Designing a minibinder against the UPF0251 protein Teth39_0655

The target is the UPF0251 protein Teth39_0655 from Clostridia.

Target sequence: MPRPPKCRWVRSEPNVTHFKPVGVPMSMLDEVILTVEELEAIRLKDLEGLEQEECAEMMKVSRPTFFRIINSARQKVADALVNGKAIRVEGGNYRVYDEDQRGHRGMRHRHGQWGRED

Starting binder: SNEDEEREILKAILLKILRNLKIELKMKEEREGPSEDLKQLIWDIKDFLEHADEFSPEEIMEFIEDIIEEV

Computed backbone of the complex, before any changes:
């Protein structure tokens, strides 16, 4: 197919990628996979409260695509909380914004050009 | 309206896709066990259909194209 894979733009790679119930043996845990773009959708819509159109624009996806991502993400989180499952954040089809998203004020570990000494 | 007619045609296409995927899921689970990817796809389509009137025909076609690309 000449059509390129669709990519979703996210602010950063997650630092923490595994959430699990305390005190439950791993052999008894089911796991929910939350993709990186699904985590980003939750951040934009549910943590930061942006409207659906703006979320879609920031992730550079259509509104139907954002709708699918956020609702899938919400269902997965609900499943993990209600059913006591672990959540692993991994995978997806995404690209990370560089620092030009004006995150300079709080960025301490954005590596880029100055990751050694800047 | 013409837009309403286009929307209903596209919703019917999604319903057919959904029906076929449900059959495929049952067959796959009998042979290979649970398929979380297929369950998620079915859930996504059902959820989108419940809100399909909030989208233009062009947006519904974009959703269909995304679904087809995943199969």

Every structure here is a model of the target and binder together, so all binding outcomes are computed predictions and none is a measurement.

1. E59D+E70K is predicted to weaken binding sharply, and we keep the starting binder as the working design. In its third helix, Glu59 forms a salt bridge with the target's Arg63 and rests against Pro64, while Glu70 pairs with the target's Arg68. The variant cannot be placed reliably on the target. Shortening one acid and reversing the other's charge could disrupt both pairs, but we cannot apportion the blame.

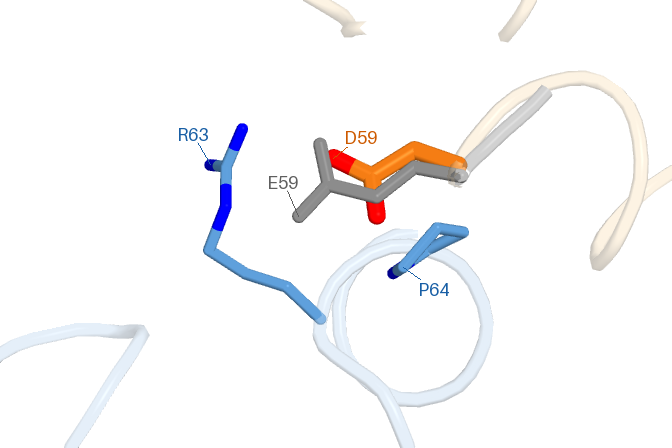
E59D near target Arg63 and Pro64, with the variant overlaid on the earlier pose; the old side chain is gray, the new one orange and the target's residues blue. Dashes in these pictures mark polar contacts in a single prediction; the text counts only contacts that most of the models share.

2. F48M leaves predicted binding about the same, and we set it aside. Phe48, in the binder's second helix, lies against the target's Pro64 and Phe67. Methionine keeps only the Phe67 contact, which suggests that a flexible hydrophobic chain can stand in for the ring.

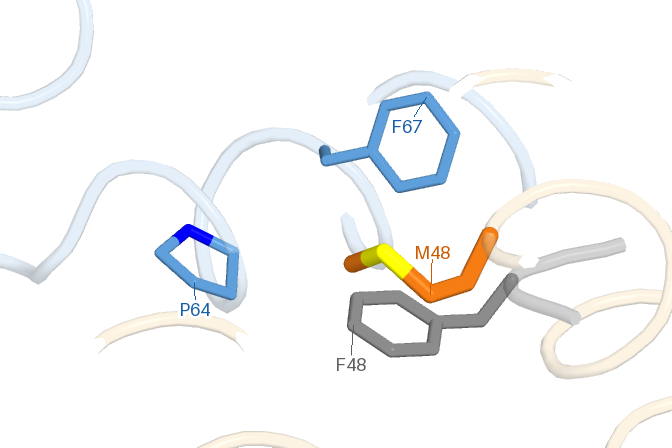
F48M beside target Pro64 and Phe67.

3. D47S+E70Y ranks level with the working design and is not kept. Serine, in the second helix, preserves Asp47's contact with the target's Phe67 and its hydrogen bond to Asn71. Tyr70 only grazes the target's Arg68, so that salt bridge looks dispensable, unless the serine is compensating for its loss.

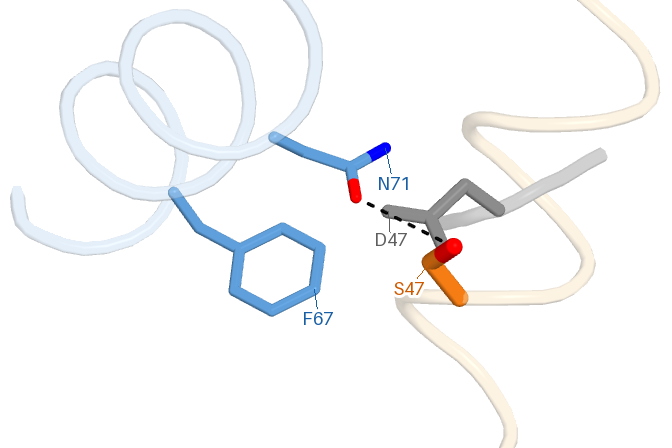
D47S with target Phe67 and Asn71.

4. Q40I makes no real difference to predicted binding, so Gln40 stays. This second-helix glutamine hydrogen bonds to the target's Ser72, whereas isoleucine finds no lasting contact. The bond apparently contributes little in this setting.

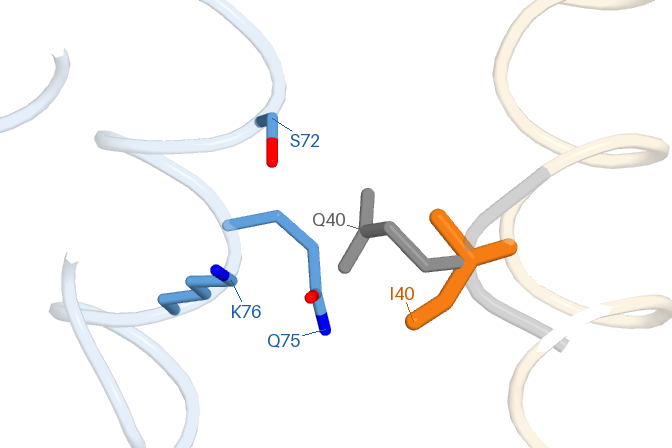
Q40I near target Ser72, Gln75 and Lys76.

5. D47A is predicted to strengthen binding greatly and enters the working design. Alanine keeps the contact with the target's Phe67 but gives up the hydrogen bond to Asn71, and the binder's Glu59 now also lies along the target's Arg63. Why would losing a hydrogen bond help? Covering a charged group beside an aromatic ring is probably costly, and alanine avoids that cost while favoring a helix. The earlier serine also removed the charge, but it remained polar and came with another substitution.

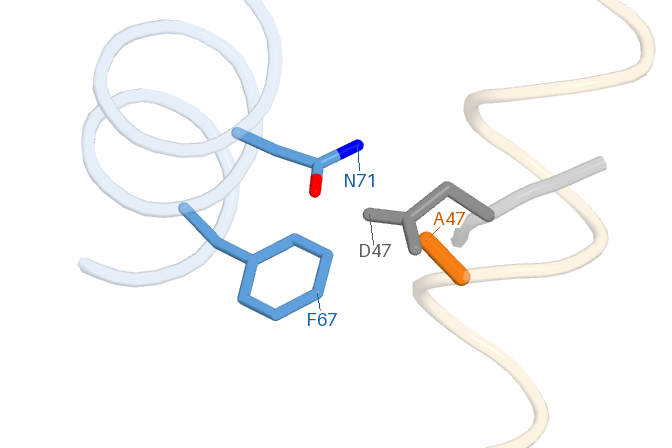
D47A beside target Phe67 and Asn71.

6. With D44V, the binder is predicted to bind worse, and the working design stands. Asp44, in the second helix, forms a salt bridge with the target's Arg68, and valine trades it for nonpolar contact with Arg68, Asn71 and Ser72. The binder's Gln40 gains hydrogen bonds to Ser72, but its Glu36 comes close to the target's Asp79, a like charge. Here the new contacts seem not to repay the electrostatic costs.

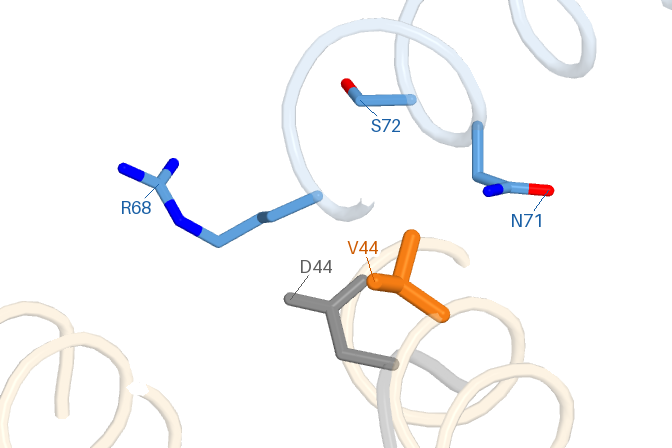
D44V among target Arg68, Asn71 and Ser72.

7. F55L+E59D+E70R ranks far lower and is dropped. Phe55, in the loop between the binder's second and third helices, normally covers the target's Arg63, Pro64 and Phe67. The variant shrinks that cover, shortens the acid paired with Arg63 and puts a positive charge opposite the target's Arg68. No dependable pose emerges, and any of the three could be responsible.

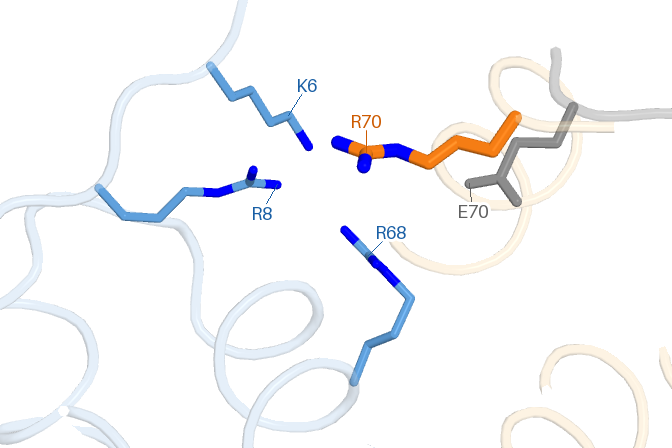
E70R near target Lys6, Arg8 and Arg68.

8. Q40N+D44V+E70L is predicted to bind better and becomes the working design. Where Gln40 only brushed the target's Gln75, Asn40 hydrogen bonds to Gln75 and to both the side chain and backbone of Ser72, and it touches Lys76. Val44 and Leu70 replace salt bridges to the target's Arg68 with nonpolar contact, while the binder's Asp66 takes up a salt bridge to that arginine. Valine alone ranked lower, so the gain presumably depends on one or both of its companions.

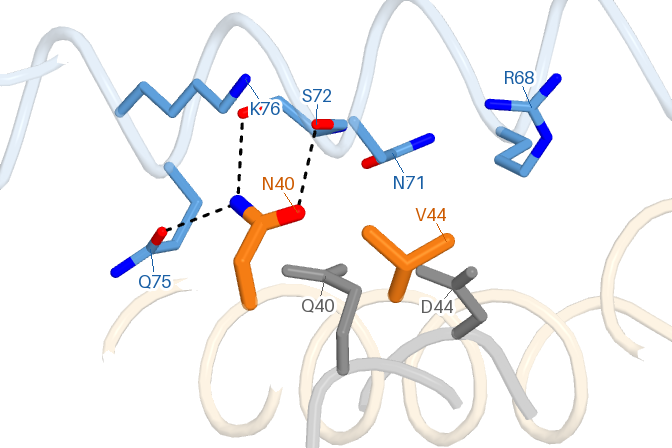
D44V and Q40N with target Arg68, Asn71, Ser72, Gln75 and Lys76.

9. For H51E the prediction is essentially unchanged, and we retain histidine. Both side chains reach from the binder's second helix to the target's Phe67. This position seems to accept a charge, perhaps because it is more exposed than position 47.

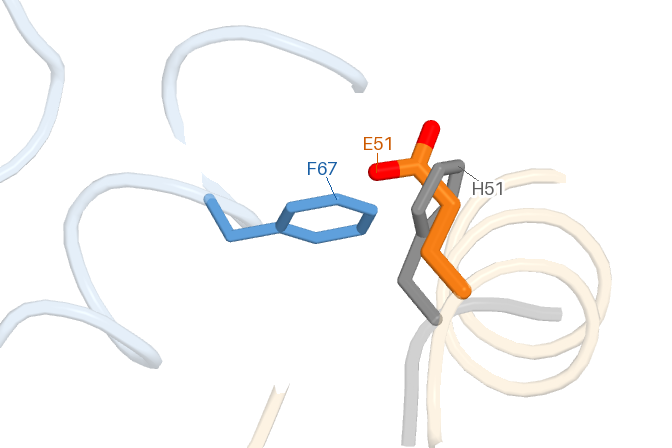
H51E next to target Phe67.

10. F48W is predicted to bind far worse and is discarded. In the working design, Phe48 touches only the target's Phe67, and tryptophan reaches Pro64 as well. However, the binder's Ala47 loses Phe67 and its Phe63 loses Pro64. Since methionine was tolerated here, the likely problem is bulk, with the larger ring displacing neighboring contacts.

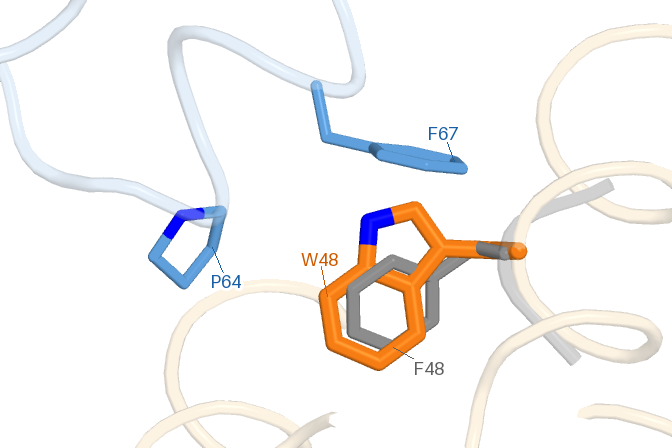
F48W against target Pro64 and Phe67.

11. A47Y+E59M ranks much lower, leaving the working design as it is. The model settles on no convincing arrangement of the two proteins. Tyrosine may be too large for the space alanine occupies beside the target's Phe67, and methionine cannot form Glu59's salt bridge to the target's Arg63. Either might be enough.

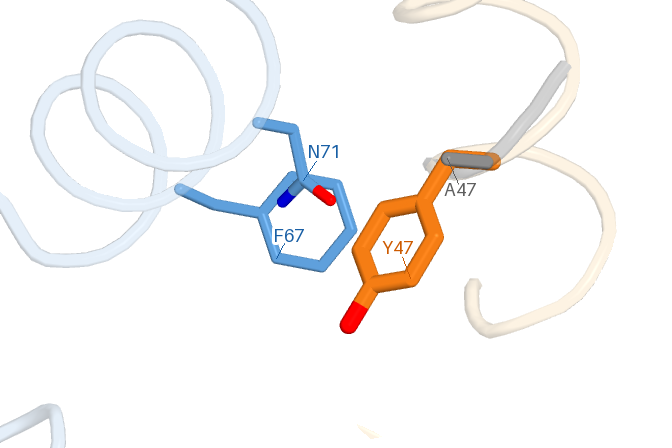
A47Y near target Phe67 and Asn71, with the variant overlaid on the earlier pose.

12. N40R+L70F is predicted to weaken binding and is not carried forward. Arg40 gains a salt bridge to the target's Asp79 and still bonds to Gln75, but it loses asparagine's hydrogen bonds to Ser72. Phe70 scarcely reaches the target's Arg68, which Leu70 lay against, and the binder's Phe63 loses that arginine too. The new charge pair apparently cannot offset the combined losses.

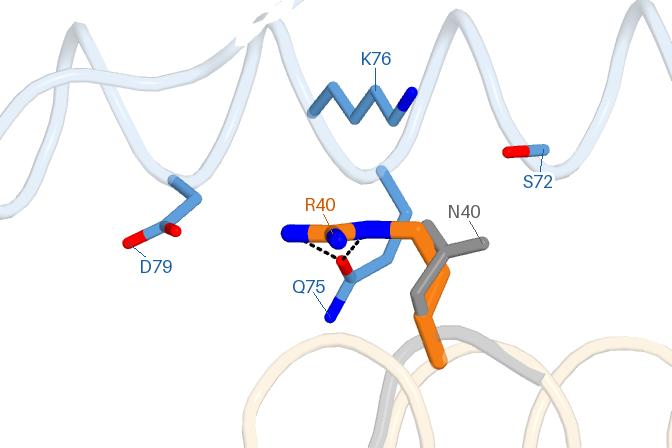
N40R with target Ser72, Gln75, Lys76 and Asp79.

13. E62W neither raises nor lowers predicted binding appreciably, so Glu62 remains. From the binder's third helix, glutamate just skims the target's Ser62 and Pro64, while tryptophan settles against both and against Pro4. The binder's Glu65 also gains a salt bridge to the target's Arg3. The contacts do not explain why this brings no benefit.

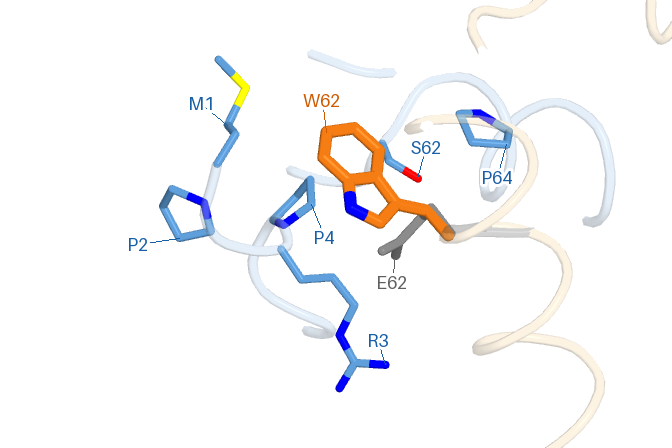
E62W near target Met1 to Pro4, Ser62 and Pro64, with the old binder overlaid on the new pose.

14. E59R on its own is predicted to weaken binding severely, and we keep glutamate. The substitution replaces the salt-bridge partner of the target's Arg63 with another positive charge, and the variant has no reliable pose. Repulsion is a plausible cause, and this time position 59 alone accounts for the result.

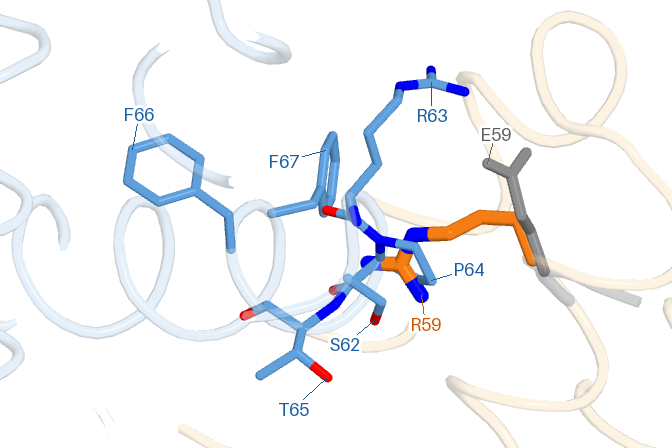
E59R near target Ser62 to Phe67, including Arg63 and Pro64, with the variant overlaid on the earlier pose.

15. V44Y+A47Q ranks far below the working design and is set aside. Tyr44 hydrogen bonds to the target's Ser72 but loses valine's contacts with Arg68 and Asn71, while Gln47 still touches the target's Phe67. The binder's Asn40 loses its whole hold on Ser72. The two larger side chains may keep the second helix from seating closely.

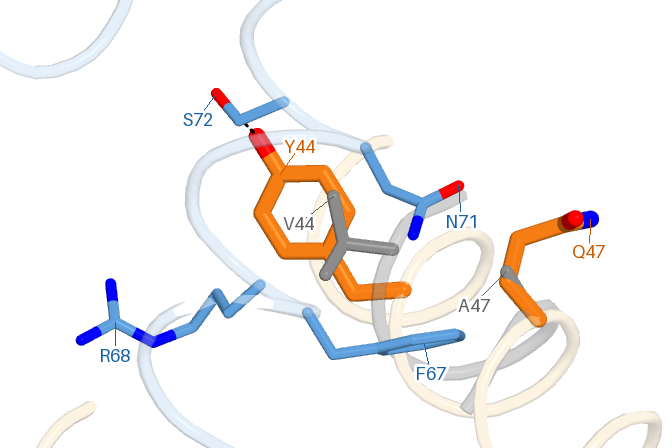
V44Y and A47Q facing target Phe67, Arg68, Asn71 and Ser72.

16. E36P+W43Y is predicted to strengthen binding, and both substitutions join the working design. Glu36, near the start of the binder's second helix, sat close to the target's Asp79. Proline removes that like charge and only lightly touches Asp79 and Lys85. Tyr43 keeps tryptophan's contacts with the target's Asn71 and Gln75, and the binder's Asn40 now also nestles against Gln75. Relief of repulsion and a better-fitting ring are both plausible, and this variant cannot separate them.

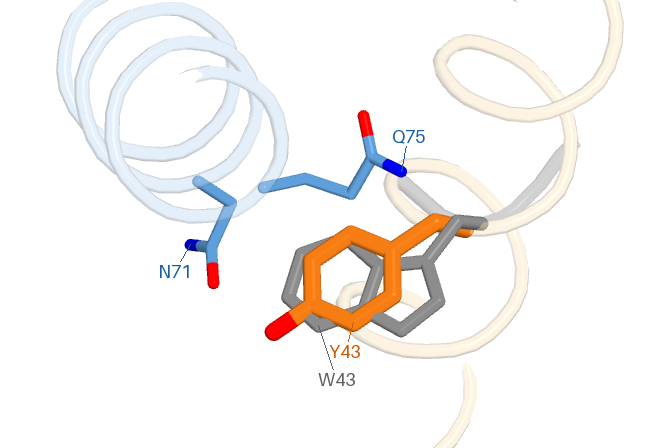
W43Y beside target Asn71 and Gln75.

17. With N40Q, the binder is predicted to bind much worse, so asparagine stays. Glutamine keeps a hydrogen bond to the target's Ser72 and touches Lys76, but loses the bonds to the Ser72 backbone and to Gln75. The amide is the same, only one carbon farther out, so its placement seems to be what matters. That also fits the earlier finding that isoleucine could replace glutamine with little effect.

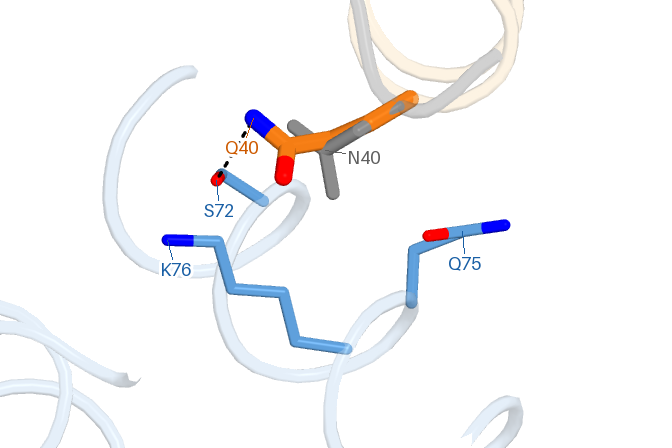
N40Q with target Ser72, Gln75 and Lys76.

18. F48M+F55Y ranks about even with the working design and is not adopted. Met48 again preserves the contact with the target's Phe67. Tyr55 stays against the target's Arg63 and Phe67, giving up Pro64 and adding a hydrogen bond to Gln52. Together, these conservative changes appear to be a fair exchange.

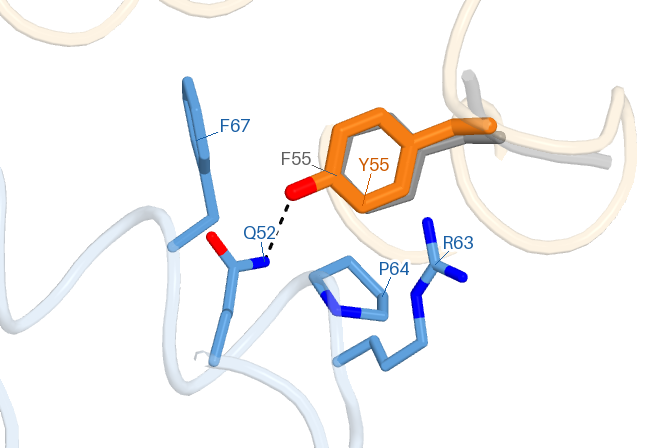
F55Y among target Gln52, Arg63, Pro64 and Phe67.

19. E59L+E65Q+E69Q is predicted to weaken binding substantially and is rejected. All three substitutions remove acids from the binder's third helix. Leu59 still touches the target's Pro64 but cannot pair with Arg63, and the backbone hydrogen bond between binder Glu54 and Arg63 also goes. Glu69 had a salt bridge to the target's Arg3, which Glu65 grazed, and neither glutamine holds a steady contact. Lost charge pairing is the likely cause, though we cannot say how much each position contributes.

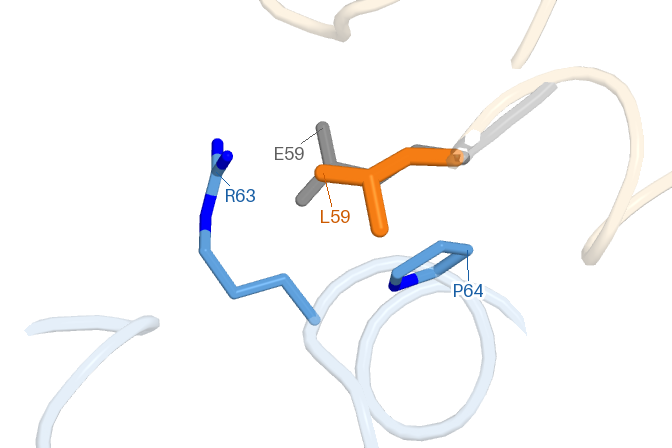
E59L beside target Arg63 and Pro64.

The best design overall is the one from variant 16, carrying E36P+Q40N+W43Y+D44V+D47A+E70L. It is predicted to bind far better than the starting binder, and its interface is modeled with confidence.

Final binder: SNEDEEREILKAILLKILRNLKIELKMKEEREGPSPDLKNLIYVIKAFLEHADEFSPEEIMEFIEDIIELV

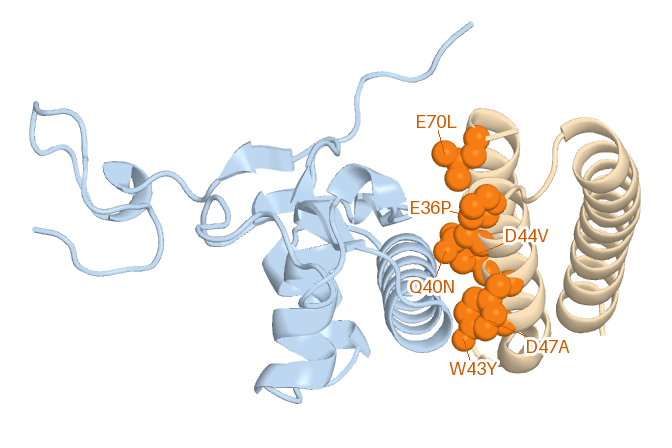
The final complex, with the target pale blue, the binder pale orange and the side chains that differ from the start shown as orange spheres.

So what does this target want from a binder? Around its Phe67, the predictions favor a close, largely nonpolar fit: a small alanine at binder position 47, phenylalanine or methionine at 48, and an aromatic ring at 55. Position 51 is more forgiving. Along the target's Arg68 to Gln75, they favor asparagine at 40, whose short amide reaches both Ser72 and Gln75. Tyrosine at 43, valine at 44 and leucine at 70 accompany it, though each is supported only in combination.

The target's arginines appear to have different needs. Arg68 can do without its original acidic partners when nonpolar side chains lie against it, but Arg63 seems to need Glu59, since every variant that replaces that glutamate ranks far lower. In the final model, binder Asp66 and Glu69 also pair with the target's Arg3.

The predictions argue against a positive charge at 59, tryptophan at 48 and a longer amide at 40. Less certainly, they disfavor bulky side chains at 44 and 47 and an acid close to the target's Asp79. Extra contacts alone do not assure better predicted binding, and the favored side chains are those that fit without disturbing their neighbors.